Student: An isoleucine on one helix of this bacterial polyketide cyclase lies right against a 94-residue minibinder. What surrounds it?

The target sequence is: MNTFTSTRTLPAEPSAIFATIKDPSRLAKWWGPNDFSNRFEVFEFKLGGKWIFDMVGSDGTVYPNESVFEKIEADSLVVIRHVCQAYFTLTITLEPSAEGTLIHWEQVFADTSVANAVRHIVEPANEQNLDRLTAEVSQSA

The starting binder is: SGWDNQILHQMAKRSGEAKAAIDSVKAEPEFQALLNDPEKWKDDALVQRVARMVYEKVKGISSKDYRQALLYIFMAQLGKPNHPLVQELVKKLA

This is the structural model for those sequences.
């Protein structure tokens, strides 16, 4: 299975959550698992735009990353294609609900063997990433 | 890439055996030669030699999940996660 899926319901409107993705100063605060920070070099938040940044571990180690925004629909959808190893596409969907917004986080790997090998690290990391998103939305609500 | 390397970082923090294996693989000149020059990925004898070296360094790790993951991640960084030898060696790590 080459797909990791997580969901989260937040008591916030889709536009409030989308704002934390669209704003690079906010996205840099919540992106990644616990203990990682981010330094953005390029952030072109538009169809085909580049996202070039460093993830920085708690020990100061720098992990360069590059992605492309493959699709953006205001307040509802962001599709991010990771263009370095490991290759995957992340789809973030914001679905309005009676309780606020249901967030769908779908990560699809190009290589099933790689996905299966890293599942035990990446699935918990995705939950941490959603916890950080939740905190960012809550603080700025 | 940075994403693969942050996964290795997380594994190293959780397992001293994984940390030792990761450090040992990264120290190998032939691994670094392949990592830094994709034109060398065409040299199948070199690719096979590196795959066997990675296997030898990870096979002693207690966790099956960690030793299999390390072999795949390192060979994916070299563009070769699906090489027939890599698939064979992963089965031996089971």

Tutor: All the structures and outcomes here come from model predictions, and none from experiment. That residue is the target's Ile121, covered by Ile7, Gln10, Met11 and Arg14 of the binder's first helix. On the same binder helix, Trp3 nestles among the target's His82, Ala86, Phe88, Phe109 and Val122, while Gln6 and His9 meet its Phe36 and Tyr63. The binder's sixth helix lies along the target helix bearing Ala117, Val118 and His120.

Student: What happens with valine in place of the binder's Asn5 and tryptophan in place of Ala69?

Tutor: Predicted binding is greatly reduced. Originally, Asn5 in the first helix rests on the target's Tyr63, and Ala69 in the sixth faces its Ala117. The variant cannot be placed reliably, so its contacts are unknown. Tryptophan may be too bulky for the gap, but either swap could be responsible.

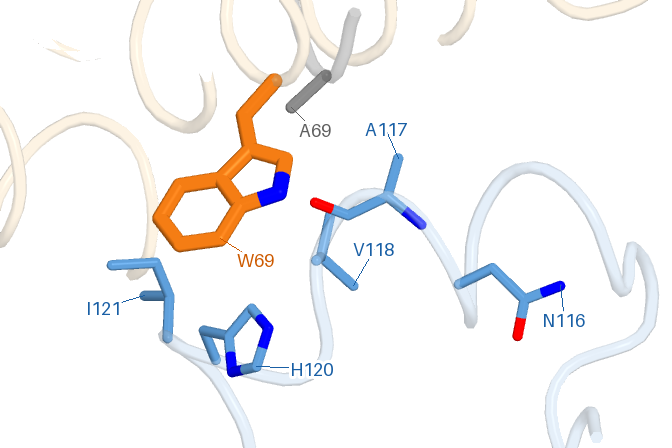
Tryptophan in place of Ala69 near the target's Ala117, Val118 and His120, with the old side chain gray, the new one orange and target residues blue. Only one of the repeated predictions is pictured each time, with dashes for its possible hydrogen bonds; a bond that most other predictions lack is treated as absent in the text.

Student: And glutamate in place of Asp65?

Tutor: Predicted binding is essentially unchanged. In the sixth helix, Asp65 only grazes the target's Ala117 and His120, and glutamate just brushes His120. The charge is the same and the contact stays marginal, which probably explains it. The swap is not kept.

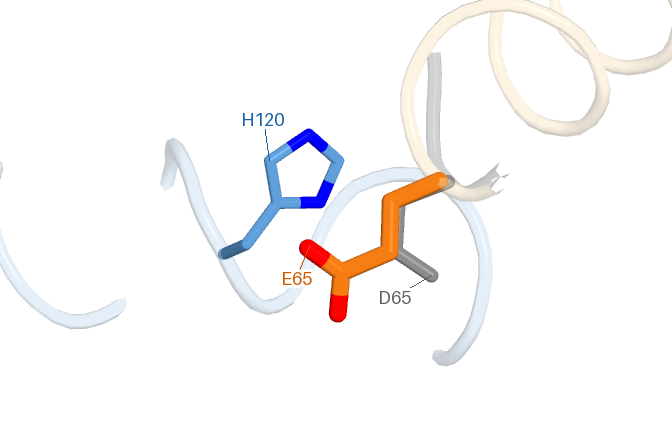
Glutamate in place of Asp65, beside the target's His120.

Student: What about leucine in place of Ala69?

Tutor: The modelled interaction gets much weaker. Alanine fits against the target's Ala117, whereas the leucine design has no trustworthy bound arrangement. This swap stands alone, so the loss belongs to position 69. The helices likely approach too closely here for a large side chain.

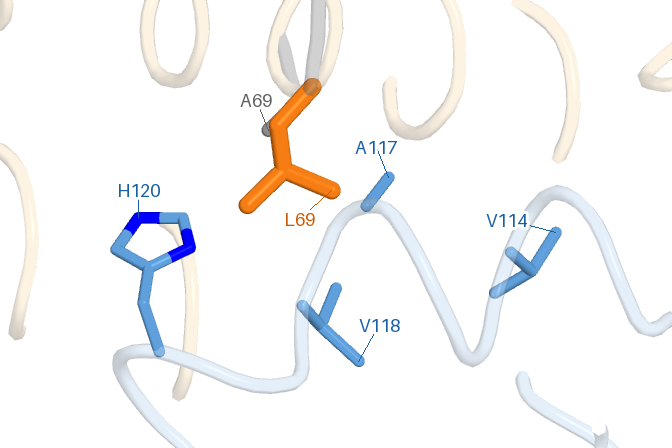
Leucine in place of Ala69, overlaid on the earlier design's pose, with the target's Val114, Ala117, Val118 and His120.

Student: How does arginine in place of Asn82 fare?

Tutor: It underperforms in silico, leaving the start as the best design so far. Asn82, in a binder loop, hydrogen-bonds to the target's Asp111. Arginine might seem a natural partner for that acid, but the variant's placement is uncertain, so there are no new contacts to explain the loss.

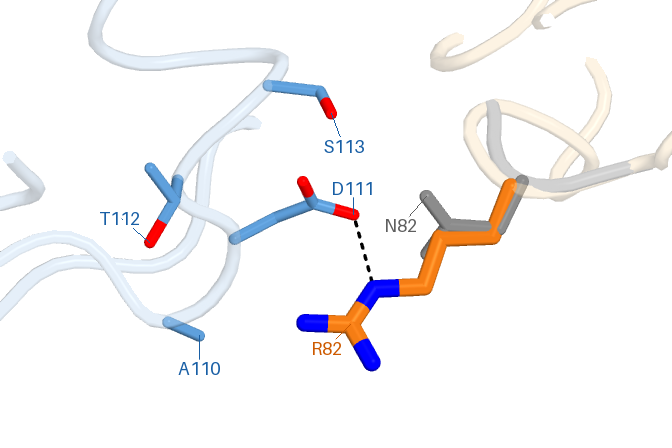
Arginine in place of Asn82, near the target's Asp111 and Ser113.

Student: What does tyrosine in place of Asp4 do?

Tutor: It is predicted to strengthen binding greatly, and this becomes the best design so far. In the first helix, Asp4 touches the target's Gln85 and hydrogen-bonds to the backbone of its Ala86. Tyrosine gives up that bond, lies against both residues and reaches the target's Val114. The ring plausibly covers more nonpolar surface while avoiding the cost of partly burying a charge.

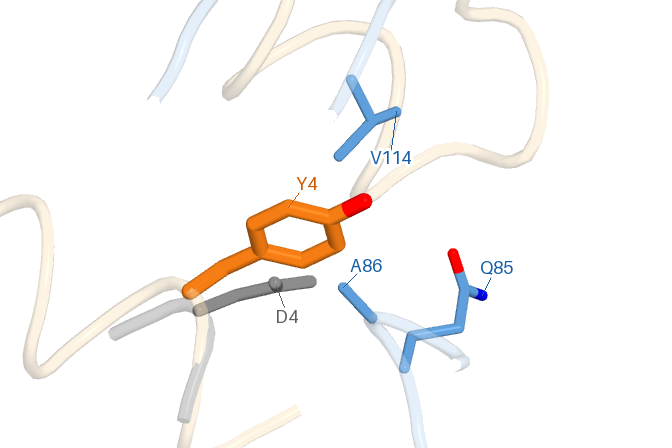
Tyrosine in place of Asp4, with the target's Gln85, Ala86 and Val114.

Student: Building on that, what about leucine in place of Gln6 and arginine in place of Pro81?

Tutor: The pair is predicted to weaken binding and is dropped. Leucine meets the target's Phe36, Met55 and Tyr63, as glutamine does. In the binder loop, proline's contact with the target's Val114 gives way to an arginine salt bridge with its Asp111, and the binder's Asn82 loses its hydrogen bond to that acid. The bridge may not repay what the loop gives up, though leucine could also contribute.

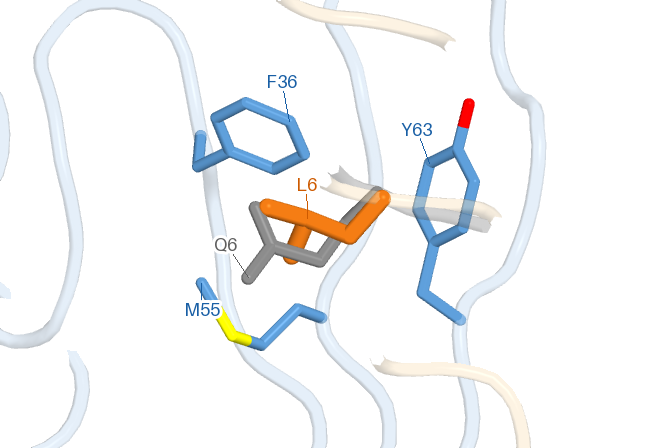
Leucine in place of Gln6, among the target's Phe36, Met55 and Tyr63.

Student: And methionine in place of Gln10, with asparagine in place of Tyr66?

Tutor: This design outperforms the best so far in silico, and both swaps carry forward. Gln10 lies against the target's Phe36 and Ile121. Methionine keeps those neighbours and adds the target's Pro33, a nonpolar setting that should suit a flexible, oily side chain. In the sixth helix, Tyr66 leans on the target's His120, whereas asparagine hydrogen-bonds to it. Either swap, or both, could supply the gain.

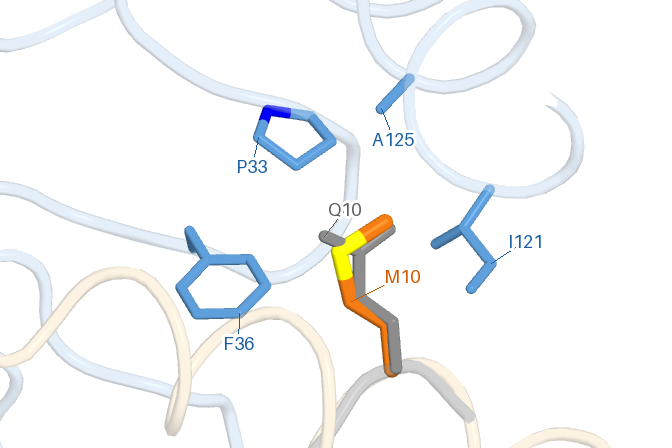
Methionine in place of Gln10, with the target's Pro33, Phe36 and Ile121.

Student: What comes of lysine in place of Arg14?

Tutor: The modelled interaction holds about level, so arginine stays. In the best design so far, Arg14 only skims the target's Gln128, and lysine makes no lasting contact. There seems little to gain or lose at this edge.

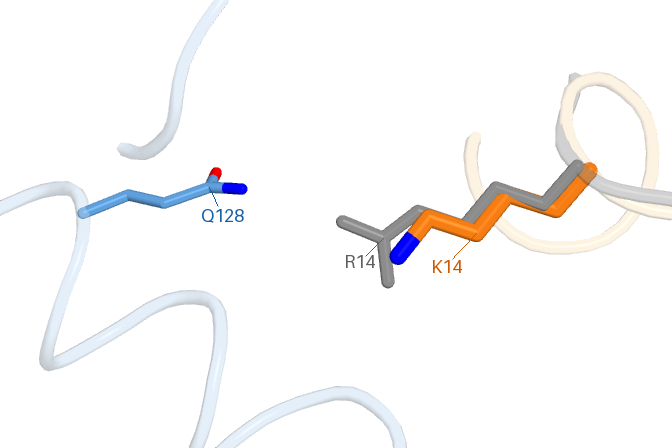
Lysine in place of Arg14, near the target's Gln128.

Student: How about valine in place of Tyr72?

Tutor: Predicted binding is improved, making this the best design so far. Tyr72, in the sixth helix, contacts the target's Ser113 and Ala117, and valine retains only Ala117. Elsewhere, the binder's Trp3 gains the target's Val118, and its Ala69 regains contact with Ala117. Removing the large ring may let the binder settle more snugly.

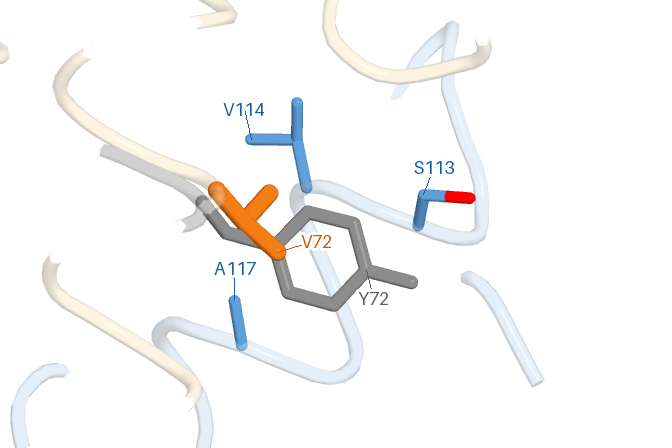
Valine in place of Tyr72, with the target's Ser113, Val114 and Ala117.

Student: What about valine in place of Ala69, together with lysine in place of Pro81?

Tutor: The modelled interaction gets weaker, and neither is kept. Where alanine touches the target's Ala117, valine also reaches its Val118, His120 and Ile121. Lysine preserves proline's contact with the target's Val114 and adds a salt bridge to its Asp111. However, the binder's Ile73 loses the target's Val118, and its Asn82 loses hydrogen bonds to the target's Asp111 and Ser113. The new contacts seem to displace existing ones, though the two swaps' effects cannot be separated.

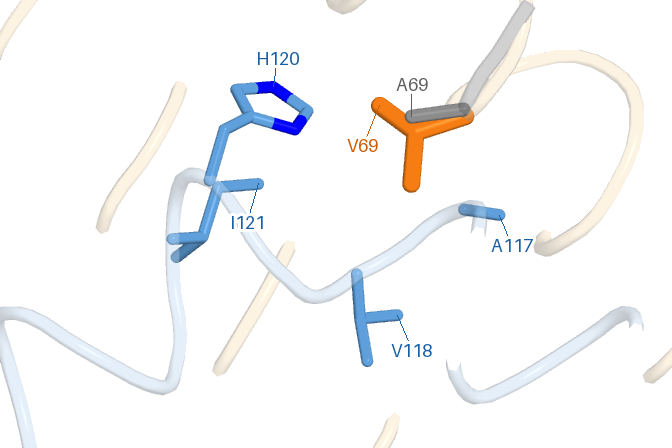
Valine in place of Ala69, with the target's Ala117, Val118, His120 and Ile121.

Student: And phenylalanine in place of Tyr4, with arginine in place of Ile73?

Tutor: That design underperforms by a wide margin in silico and is set aside. Phenylalanine keeps tyrosine's target partners, Gln85, Ala86 and Val114. Ile73, in the sixth helix, sits against the target's Val118, while arginine finds no stable partner. Trading that nonpolar contact for a charge is the likelier cause, but a role for tyrosine's hydroxyl cannot be excluded.

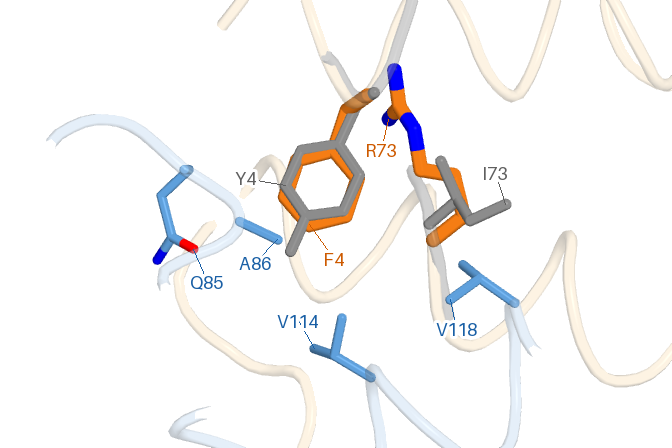
Phenylalanine in place of Tyr4 and arginine in place of Ile73, with the target's Gln85, Ala86, Val114 and Val118.

Student: What follows from methionine in place of Gln6 and aspartate in place of Asn82?

Tutor: Predicted binding stays about the same, and neither carries forward. Methionine takes over glutamine's contacts with the target's Phe36, Met55 and Tyr63. Aspartate keeps the hydrogen bond to the target's Ser113, but the bond to its Asp111 gives way to neighbouring negative charges. Meanwhile, the backbone of the binder's Ala76 gains a hydrogen bond to the target's Gln85. Gains and losses may cancel, and the Asp111 bond does not appear indispensable.

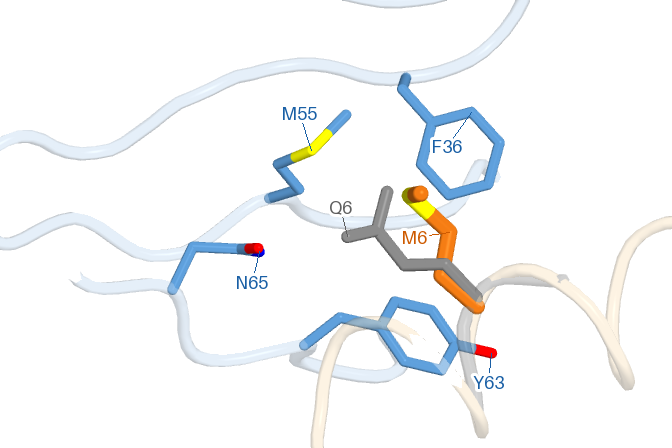
Methionine in place of Gln6, with the target's Phe36, Met55 and Tyr63.

Student: How about alanine in place of Gly2 and aspartate in place of Asn66?

Tutor: The design performs comparably in silico, so the best so far stands. At the start of the first helix, alanine turns glycine's glancing touch on the target's Tyr63 and Pro64 into fuller contact. Aspartate hydrogen-bonds to the target's His120 as asparagine does, suggesting that either short polar group can serve.

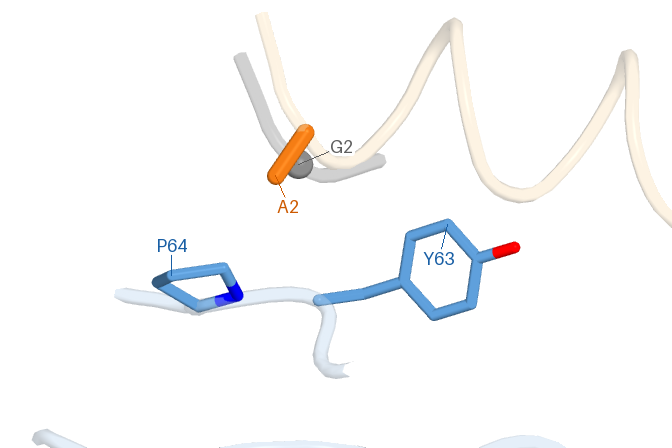
Alanine in place of Gly2, beside the target's Tyr63 and Pro64.

Student: And serine in place of both Arg14 and Ala27?

Tutor: There is no appreciable change in predicted binding, and neither is adopted. Serine loses arginine's faint contacts with the target's Ile121 and Gln128. Position 27, in the second helix, has no persistent target contact with either side chain, so little is probably at stake.

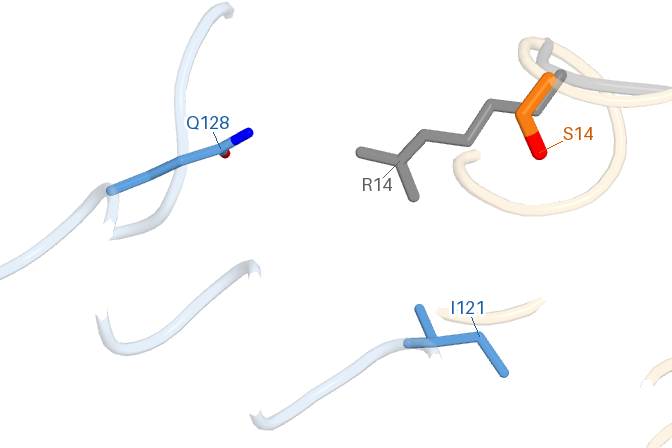
Serine in place of Arg14, near the target's Ile121 and Gln128.

Student: What about phenylalanine in place of Ser1 and alanine in place of Arg14?

Tutor: The modelled interaction is about as strong as before, and these swaps are also left out. Ser1, at the binder's tip, touches the target's Gln85, while phenylalanine finds no settled contact. Alanine sheds arginine's light touch on the target's Ile121 and Gln128. Both positions look peripheral.

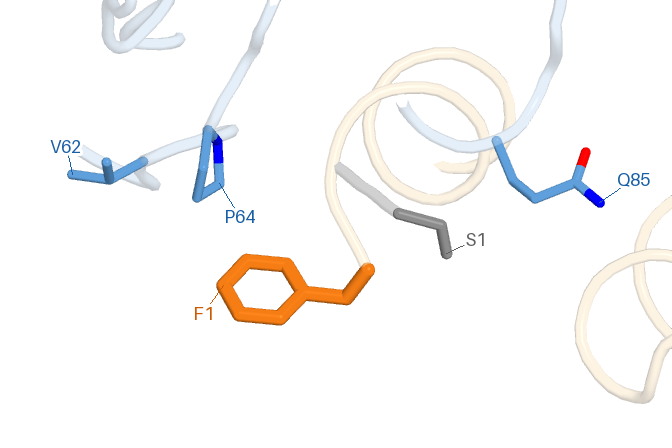
Phenylalanine in place of Ser1, with the target's Val62, Pro64 and Gln85.

Student: What does alanine in place of Gly2 do alone?

Tutor: It leaves predicted binding effectively unchanged, so glycine stays. The added methyl group again rests on the target's Tyr63 and Pro64, which glycine hardly reaches. There is evidently room for it, but the extra contact brings no clear benefit.

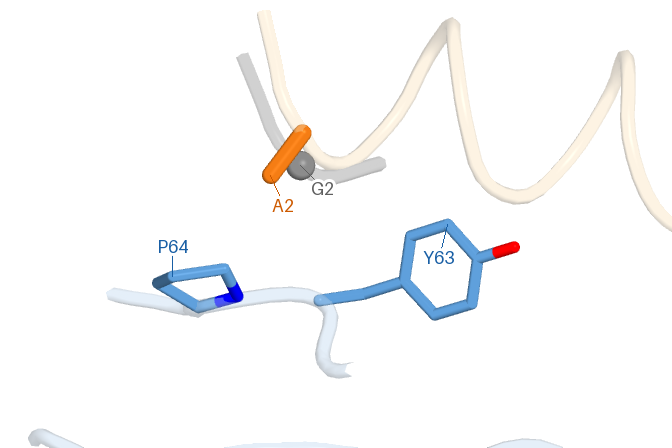
Alanine in place of Gly2 as a single swap, with the target's Tyr63 and Pro64.

Student: Which design comes out best overall?

Tutor: It has tyrosine in place of Asp4, methionine in place of Gln10, asparagine in place of Tyr66 and valine in place of Tyr72. It far outperforms the start in silico, and its interface is predicted with confidence.

Its sequence is: SGWYNQILHMMAKRSGEAKAAIDSVKAEPEFQALLNDPEKWKDDALVQRVARMVYEKVKGISSKDNRQALLVIFMAQLGKPNHPLVQELVKKLA

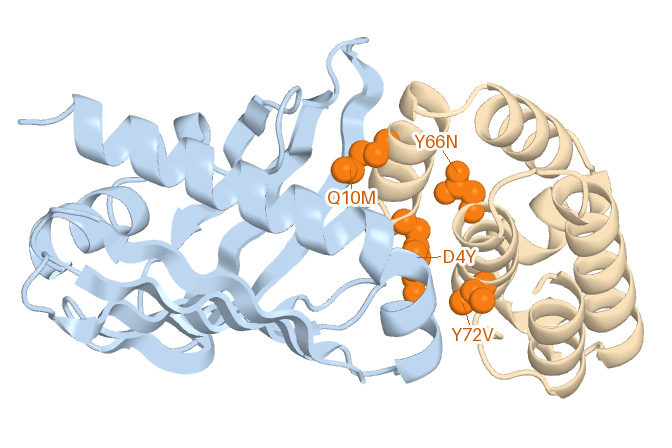
The whole final complex, with the target pale blue, the binder pale orange and side chains that differ from the start as orange spheres.

Student: So what does this target want from a binder?

Tutor: The predictions favor a largely nonpolar face on the binder's first helix. Trp3 sits by the target's Phe88 and Phe109, Ile7 and Met11 cover its Ile121, and His9 hydrogen-bonds to its Tyr63, though no swap tests these positions. The clearest gain comes from tyrosine at binder position 4, spanning the target's Gln85, Ala86 and Val114. Methionine at 10 is favored jointly with a short polar side chain at 66 that bonds to the target's His120.

Along the binder's sixth helix, they favor a close fit to the target's Ala117 and Val118, with alanine at 69, compact valine at 72 and probably a nonpolar residue such as isoleucine at 73. In the following loop, Pro81 rests on the target's Val114 and Asn82 bonds to its Asp111 and Ser113. Binder positions 1, 2, 14 and 65 tolerate the swaps tried.

The predictions argue against bulk at 69 and arginine at 82. Less certainly, since those swaps come paired with others, they also disfavor arginine at 73 and a long positive side chain at 81, even when the latter forms a salt bridge.